The target is N-formylglutamate amidohydrolase, a bacterial enzyme, and the binder is a nanobody.

Target sequence: MTTPSRSGVRLLLTCEHGGNRIPHEYRSLFRGAGAALASHRGWDPGALPLARSMSRRLGLPLMTVTWSRLLVESNRSPTNRRIWSAWTASLPKRDKARILERYWWPHRRRVESAVRTAVKDGARVLHVAVHSFTPVLDGETRNADVGLLYDSARRAERSACLRWAALLRERDPGLRVRRNYPYRGAADGLSTWLRRRFPPKAYLGVELEANQAYLASPRRTELARVLADTVAEI

Starting binder sequence: DVQLVESGGGVVQPGGSLRLSCVASGYSFRTYIMGWYRQAPGKEREKVAHILPSGSTGYADSAKGRFTISRDESKNTVYLQMNSLRPEDTAAYYCRARNLAQGKDYWGQGTLVTVSS

In silico complex, binder last:
Amino acid sequence: MTTPSRSGVRLLLTCEHGGNRIPHEYRSLFRGAGAALASHRGWDPGALPLARSMSRRLGLPLMTVTWSRLLVESNRSPTNRRIWSAWTASLPKRDKARILERYWWPHRRRVESAVRTAVKDGARVLHVAVHSFTPVLDGETRNADVGLLYDSARRAERSACLRWAALLRERDPGLRVRRNYPYRGAADGLSTWLRRRFPPKAYLGVELEANQAYLASPRRTELARVLADTVAEI
Amino acid sequence: DVQLVESGGGVVQPGGSLRLSCVASGYSFRTYIMGWYRQAPGKEREKVAHILPSGSTGYADSAKGRFTISRDESKNTVYLQMNSLRPEDTAAYYCRARNLAQGKDYWGQGTLVTVSS
């Protein structure tokens, strides 16, 4: 009995805001920043535990950044002014270049290399970047438990996220799932950067955004299970 | 490479039970998602059940409450226990092994299940 081997979908998991660490060499720059570093402005609370649970459940490696987004925003390009925060915006160009080389580029290079290897092997990549969002921002309550962020101009990404949303609602009818909410999937970020570097049929970029209130609740384990089960079905 | 051999199909009356087996070689339960799919004549292949590396299971609506996927790691075998069988469960049943980290996707040759009075 023969069971033919074929190239399939590679599922790639990343987490860009998994921690709020500041390297020792920049600690003095962040004097007085403790509240900001601890808050959702400094990282994505709950996202890394969620990503780790999905990684274990699916038998997948996980690539992470645990440096605070206030040091350098891993989910923005160097040409985007928002890559820098109030604590880093006034740094000389030489210091910014060093921060990029040490704390921004390693993750981008690692993720791009993984995608390039998969595409060279003839696989289609489904990249799921695991993030979280604050339940209330600037007085506005965000009415979703999960957001699936993708580029709506890309048919393959749209189809994958429509199917994923349908699977999530079927598996957990009470789960509030929205697409391209609370953020736009085509905005500048790691997924957008990878979309420019690989063909649309070879690379599908999805940002998974989980509500931090849900991740702080006892239901977070069930969410991780449902996300892992449903992403395996796309 | 993974090799998958299904067995346990046959003819059964409505309301009956069957247990399908899929013996796998070259497989690691720690990295492979195992699943059962079926294809009725003239229809597209559809998922019935899966089991993740973690042991977590998922089912199609048509299978929930009637079918159970399980695995025996010491025997490299995945099972589908099918209870309360109906004529619409008549199909070829296929074992599938996927490694999402490596993009590997393997199918067995299938085993026929016929549910008729």

Nothing here is measured in a laboratory: the structures are models, and each change is called favorable or unfavorable from a structure prediction model's own score of the interface. Residues are numbered sequentially along each chain.

### Variant 1: Ser54 to Val, Arg96 to Tyr

Ser54 lies in the binder's CDR2, where its backbone pairs with the backbone of target Arg57 and its side chain rests against the same residue. Arg96, in CDR3, has no steady target contact. The pair of changes is computed to be strongly unfavorable, and the starting design remains the incumbent. Val54 keeps both contacts with Arg57, and Tyr96 gains none. Elsewhere, binder Lys47 and His50 lose their packing against target Glu233 and Asp229. The contacts at the two changed positions don't explain the size of the drop, nor does this variant show which change is responsible.

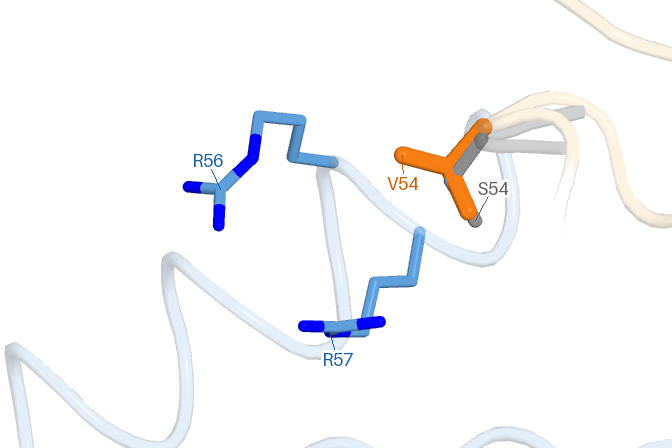
Ser54 to Val beside target Arg56 and Arg57, with the old side chain in gray, the new one in orange and the target's residues in blue. Dashes in these pictures mark polar contacts in a single prediction; the text counts only contacts that most of the models share.

### Variant 2: Ser56 to Thr

Ser56, also in CDR2, hydrogen-bonds to target Asp229. Changing it to threonine is computed to be neutral, so the incumbent stays. Thr56 hydrogen-bonds to target Arg57 instead and leans on Arg225, while binder Leu52 loses its packing against Asp229. Both side chains are small and carry a hydroxyl, so one polar contact probably stands in for the other.

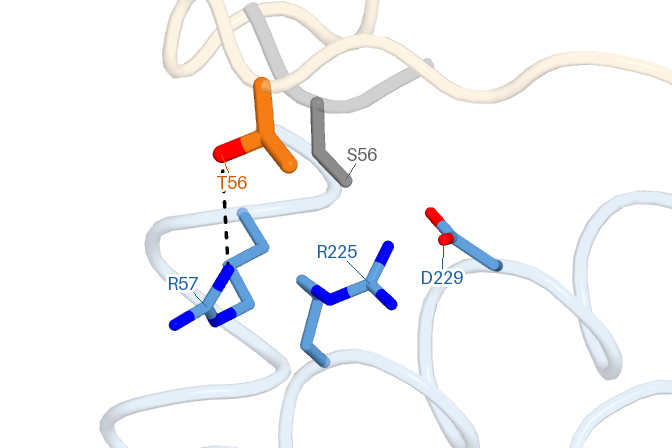
Ser56 to Thr, with target Arg57, Arg225 and Asp229.

### Variant 3: Thr57 to Asn

Thr57 sits at the next CDR2 position and reaches target Arg171 through a backbone hydrogen bond. The change to asparagine makes no real difference by computation, and the incumbent is kept. Asn57 loses that bond and only grazes target Arg225 and Asp229. The Arg171 contact therefore seems to add little to the predicted interface.

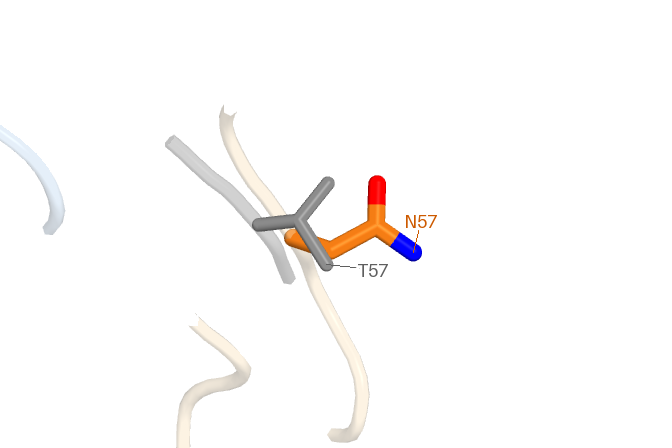
Thr57 to Asn, where no target residue is close enough to be drawn.

### Variant 4: Gln102 to Glu

Gln102 is in CDR3, and its backbone hydrogen-bonds to target Arg10. With glutamate there, the result is again computed to be neutral, and the incumbent doesn't change. The backbone bond to Arg10 survives, while binder Lys104 now lies near target Arg6, a residue of like charge. Since the contact at position 102 comes from the backbone, the side chain's new charge probably matters little.

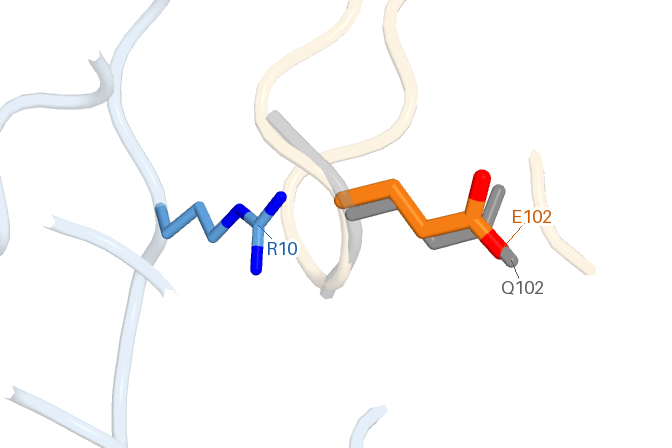
Gln102 to Glu beside target Arg10.

### Variant 5: Pro53 to Ile, Ser56 to Thr

Pro53, in CDR2, packs against target Leu58 and Gly59; Ser56 makes its hydrogen bond to Asp229. Together the two changes are computed to be favorable, and this variant becomes the incumbent. Ile53 keeps the packing and adds a backbone-to-backbone hydrogen bond with target Arg57, a pairing that Ser54 gives up. Thr56 again bonds to Arg57 and rests on Arg225, and Leu52 again loses Asp229. Threonine alone was neutral, so the gain probably depends on isoleucine, whose greasy side chain suits Leu58, though isoleucine isn't tested alone.

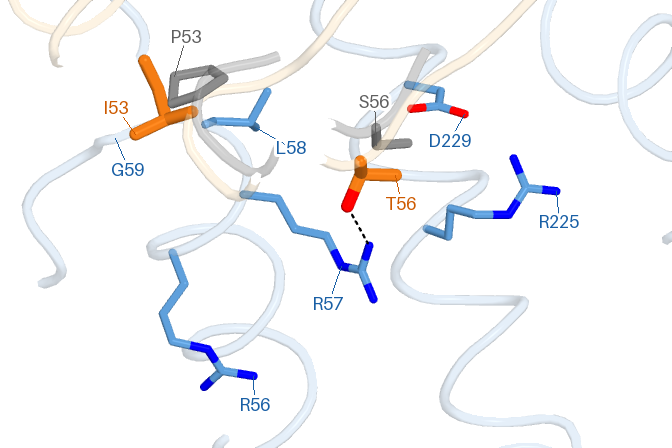
Pro53 to Ile and Ser56 to Thr, with target Arg56, Arg57, Leu58, Gly59, Arg225 and Asp229.

### Variant 6: Thr56 to Ser, Gly103 to Phe

Thr56 holds the Arg57 and Arg225 contacts just described. Gly103, in CDR3, pairs backbone to backbone with target Gly8. This combination is computed to be strongly unfavorable, and the incumbent stands. Neither new residue is placed with confidence, so its contacts can't be read. Serine and threonine scored alike at position 56 in the starting design, which makes the bulky phenylalanine the likelier problem, but the two changes aren't separated here.

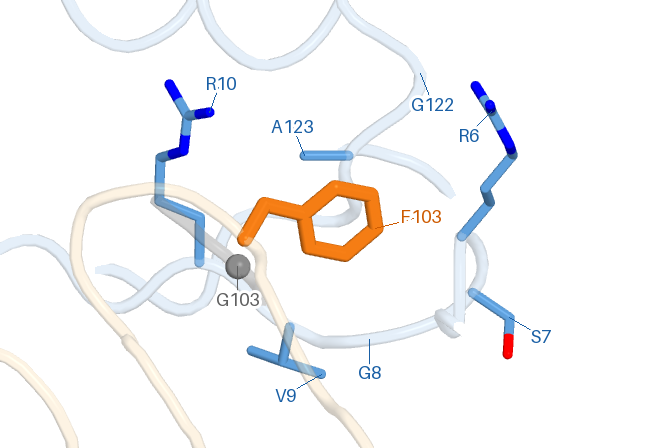
Gly103 to Phe, with target Arg6, Ser7, Gly8, Val9, Arg10, Gly122 and Ala123.

### Variant 7: Arg96 to Asn

In the incumbent, CDR3 residue Arg96 comes only lightly against target Glu233. Replacing it with asparagine is computed to be strongly unfavorable, so the incumbent is retained. Asn96 has no steady target contact. Binder Tyr37 loses a hydrogen bond to Glu233, and His50 leaves Asp229 to pack against Glu233. Removing a positive charge near an acidic residue is the likely cause, and here the change stands alone.

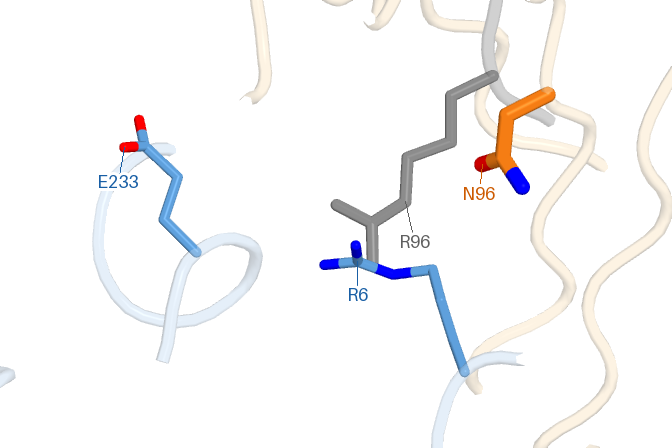
Arg96 to Asn, with target Arg6 and Glu233.

### Variant 8: Gly58 to Tyr, Leu100 to His

Gly58, in CDR2, has no steady contact with the target. Leu100, in CDR3, pairs through its backbone with that of target Leu11 and packs against Leu11 and Ala232. The double change is computed to be strongly unfavorable; the incumbent remains. Tyr58 hydrogen-bonds to target Glu170 and packs against Arg171, while His100 keeps the leucine's contacts and adds side-chain hydrogen bonds to the backbones of Val9 and Ala232. Binder Lys47 also gains a salt bridge with Glu233, but Tyr37 loses its bond there and His50 again leaves Asp229. More contacts don't bring a better score. A polar histidine in a greasy spot may be part of the reason, though the tyrosine can't be excluded.

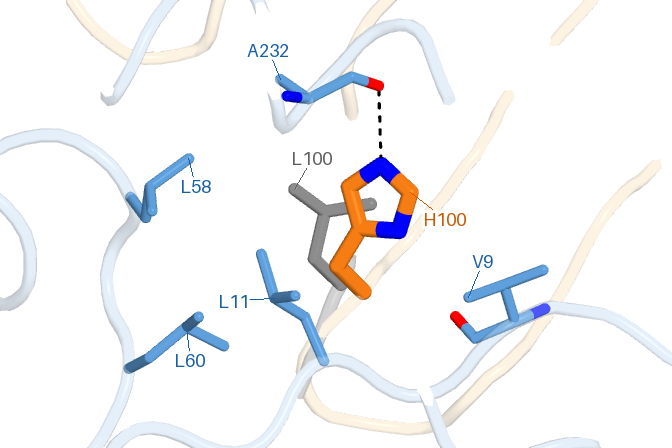
Leu100 to His, with target Val9, Leu11, Leu58, Leu60 and Ala232.

### Variant 9: Gly58 to Ser

Position 58 is changed again, this time alone, from the glycine that touches nothing steadily. Serine is computed to be favorable here and enters the incumbent. Ser58 packs against target Asp229, and binder His50 gains a hydrogen bond to Glu233. A small polar side chain plausibly suits this acidic patch.

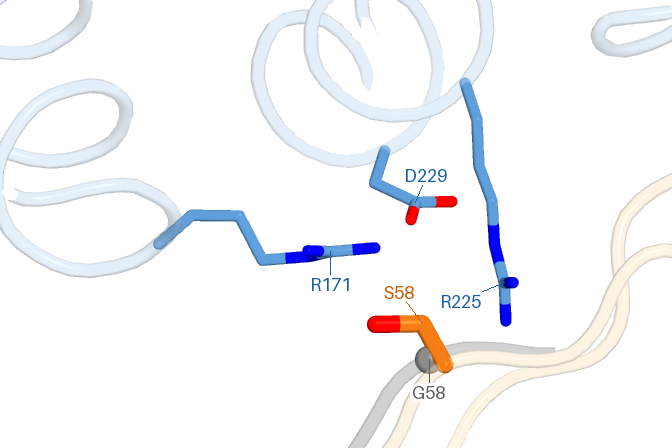
Gly58 to Ser, with target Arg171, Arg225 and Asp229.

### Variant 10: Ser54 to Asp

In the incumbent, Ser54 simply rests against target Arg57. Its change to aspartate is computed to be favorable and is carried forward. Asp54 forms a salt bridge with Arg57 and packs against both Arg56 and Arg57; neighboring Ile53 now packs against Arg57 too. Binder Gln109 loses its contact with target Met1. A negative charge facing two arginines is the likely source of the gain.

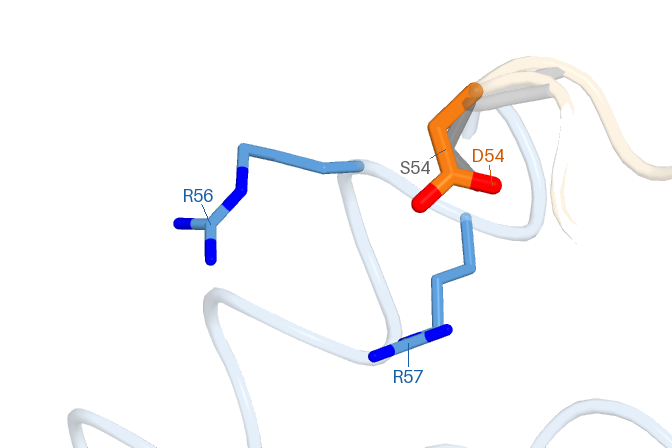
Ser54 to Asp beside target Arg56 and Arg57.

### Variant 11: Gln102 to Ile

Gln102 still makes its backbone hydrogen bond to target Arg10. Isoleucine at this position is computed to be neutral, leaving the incumbent as it was. The backbone bond persists, although binder Ile33, in CDR1, loses its packing against target Leu58. As with glutamate, the side chain seems to count for little while the backbone contact holds.

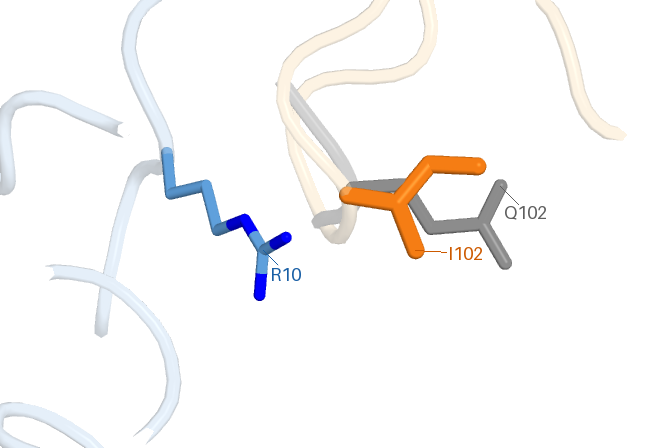
Gln102 to Ile beside target Arg10.

### Variant 12: Ile53 to Pro, Ser58 to Arg

Ile53 pairs with the backbone of target Arg57 and packs against Arg57, Leu58 and Gly59. Ser58 lightly meets Arg171 and Asp229. Changing both is computed to be plainly unfavorable, and the incumbent is kept. Pro53 retains the packing but not the backbone pairing, while Arg58 sits against Arg171, a residue of like charge. Lys47 gains a salt bridge with Glu233, whereas Tyr37 loses its contacts there and Ile33 loses Leu58. Repulsion between the arginines may contribute, but the two changes can't be told apart.

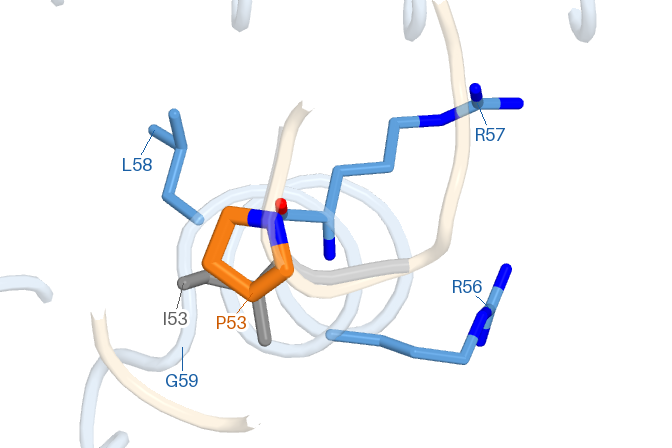
Ile53 to Pro, with target Arg56, Arg57, Leu58 and Gly59.

### Variant 13: Leu100 to Phe

Leu100 still pairs with the backbone of target Leu11 and packs against Leu11 and Ala232. Phenylalanine is computed to be neutral in its place, so the incumbent holds. Phe100 reproduces every one of those contacts, and Gln109 regains Met1. Both side chains are hydrophobic, which probably explains why one replaces the other so easily.

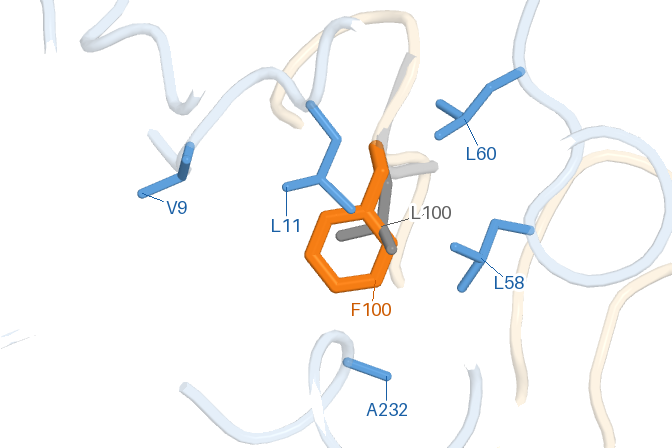
Leu100 to Phe, with target Val9, Leu11, Leu58, Leu60 and Ala232.

### Variant 14: Leu52 to Lys, Gln102 to Asn

Leu52, in CDR2, packs against target Arg57, and Gln102 makes its backbone bond to Arg10. The two changes together are computed to be strongly unfavorable, and the incumbent stays in place. Lys52 forms a salt bridge with target Glu233 and packs against Asp229, but Asn102 loses the backbone bond and only brushes Arg10 and Ala123. The whole pose shifts: Lys47 and Ser58 gain contacts with Glu233, while Tyr37 loses its own and Ile33 leaves Leu58. The new salt bridge evidently doesn't compensate, and the variant doesn't show which change moves the pose.

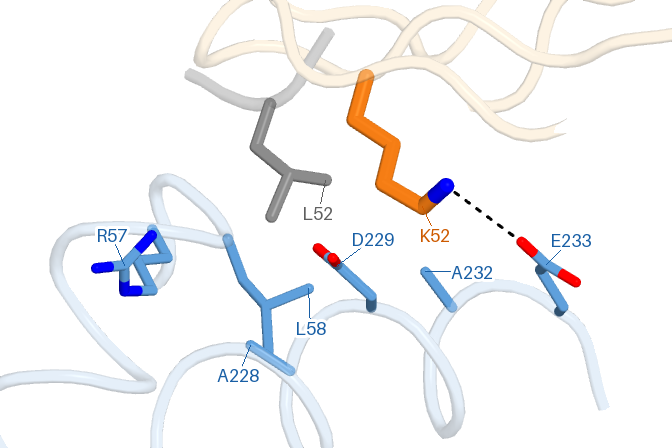
Leu52 to Lys, with target Arg57, Leu58, Ala228, Asp229, Ala232 and Glu233.

### The final design

The best design is the incumbent set by Ser54 to Asp. It differs from the start by Ile53, Asp54, Thr56 and Ser58, and its interface is computed to be far more favorable.

Final binder sequence: DVQLVESGGGVVQPGGSLRLSCVASGYSFRTYIMGWYRQAPGKEREKVAHILIDGTTSYADSAKGRFTISRDESKNTVYLQMNSLRPEDTAAYYCRARNLAQGKDYWGQGTLVTVSS

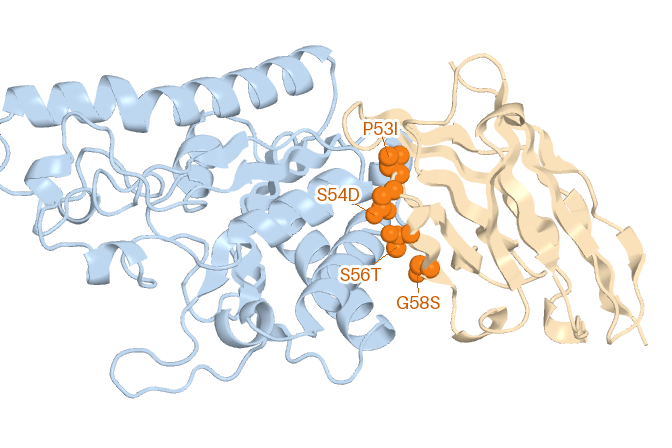
The whole final complex, with the target in pale blue, the binder in pale orange and the side chains that differ from the start as orange spheres.

### What this target wants from a binder

The predictions favor a CDR2 that matches the target's arginines and the greasy patch beside them. Position 54 does best with a negative charge facing Arg56 and Arg57. Position 53 appears to want a hydrophobic residue that also pairs with the backbone of Arg57; isoleucine fits, though both comparisons with proline included a second change. Position 56 accepts serine or threonine, and position 58 favors a small serine. Tyrosine and arginine at 58 appeared only in unfavorable pairs, so they are doubtful rather than excluded.

In CDR3, the predictions favor keeping Arg96 near acidic Glu233: asparagine alone is costly, and tyrosine fared badly in a pair. In the final model Arg96 and Arg98 both form salt bridges with Glu233, although Arg98 was never varied. Position 100 wants a hydrophobic side chain, leucine or phenylalanine, against Leu11 and Ala232. Position 102 tolerates varied side chains as long as its backbone keeps its bond to Arg10. It seems prudent to leave Gly103 small and Leu52 hydrophobic, though each was changed only alongside another residue. Above all, a new contact, even a salt bridge, is no guarantee of a better predicted interface if it disturbs the contacts already in place.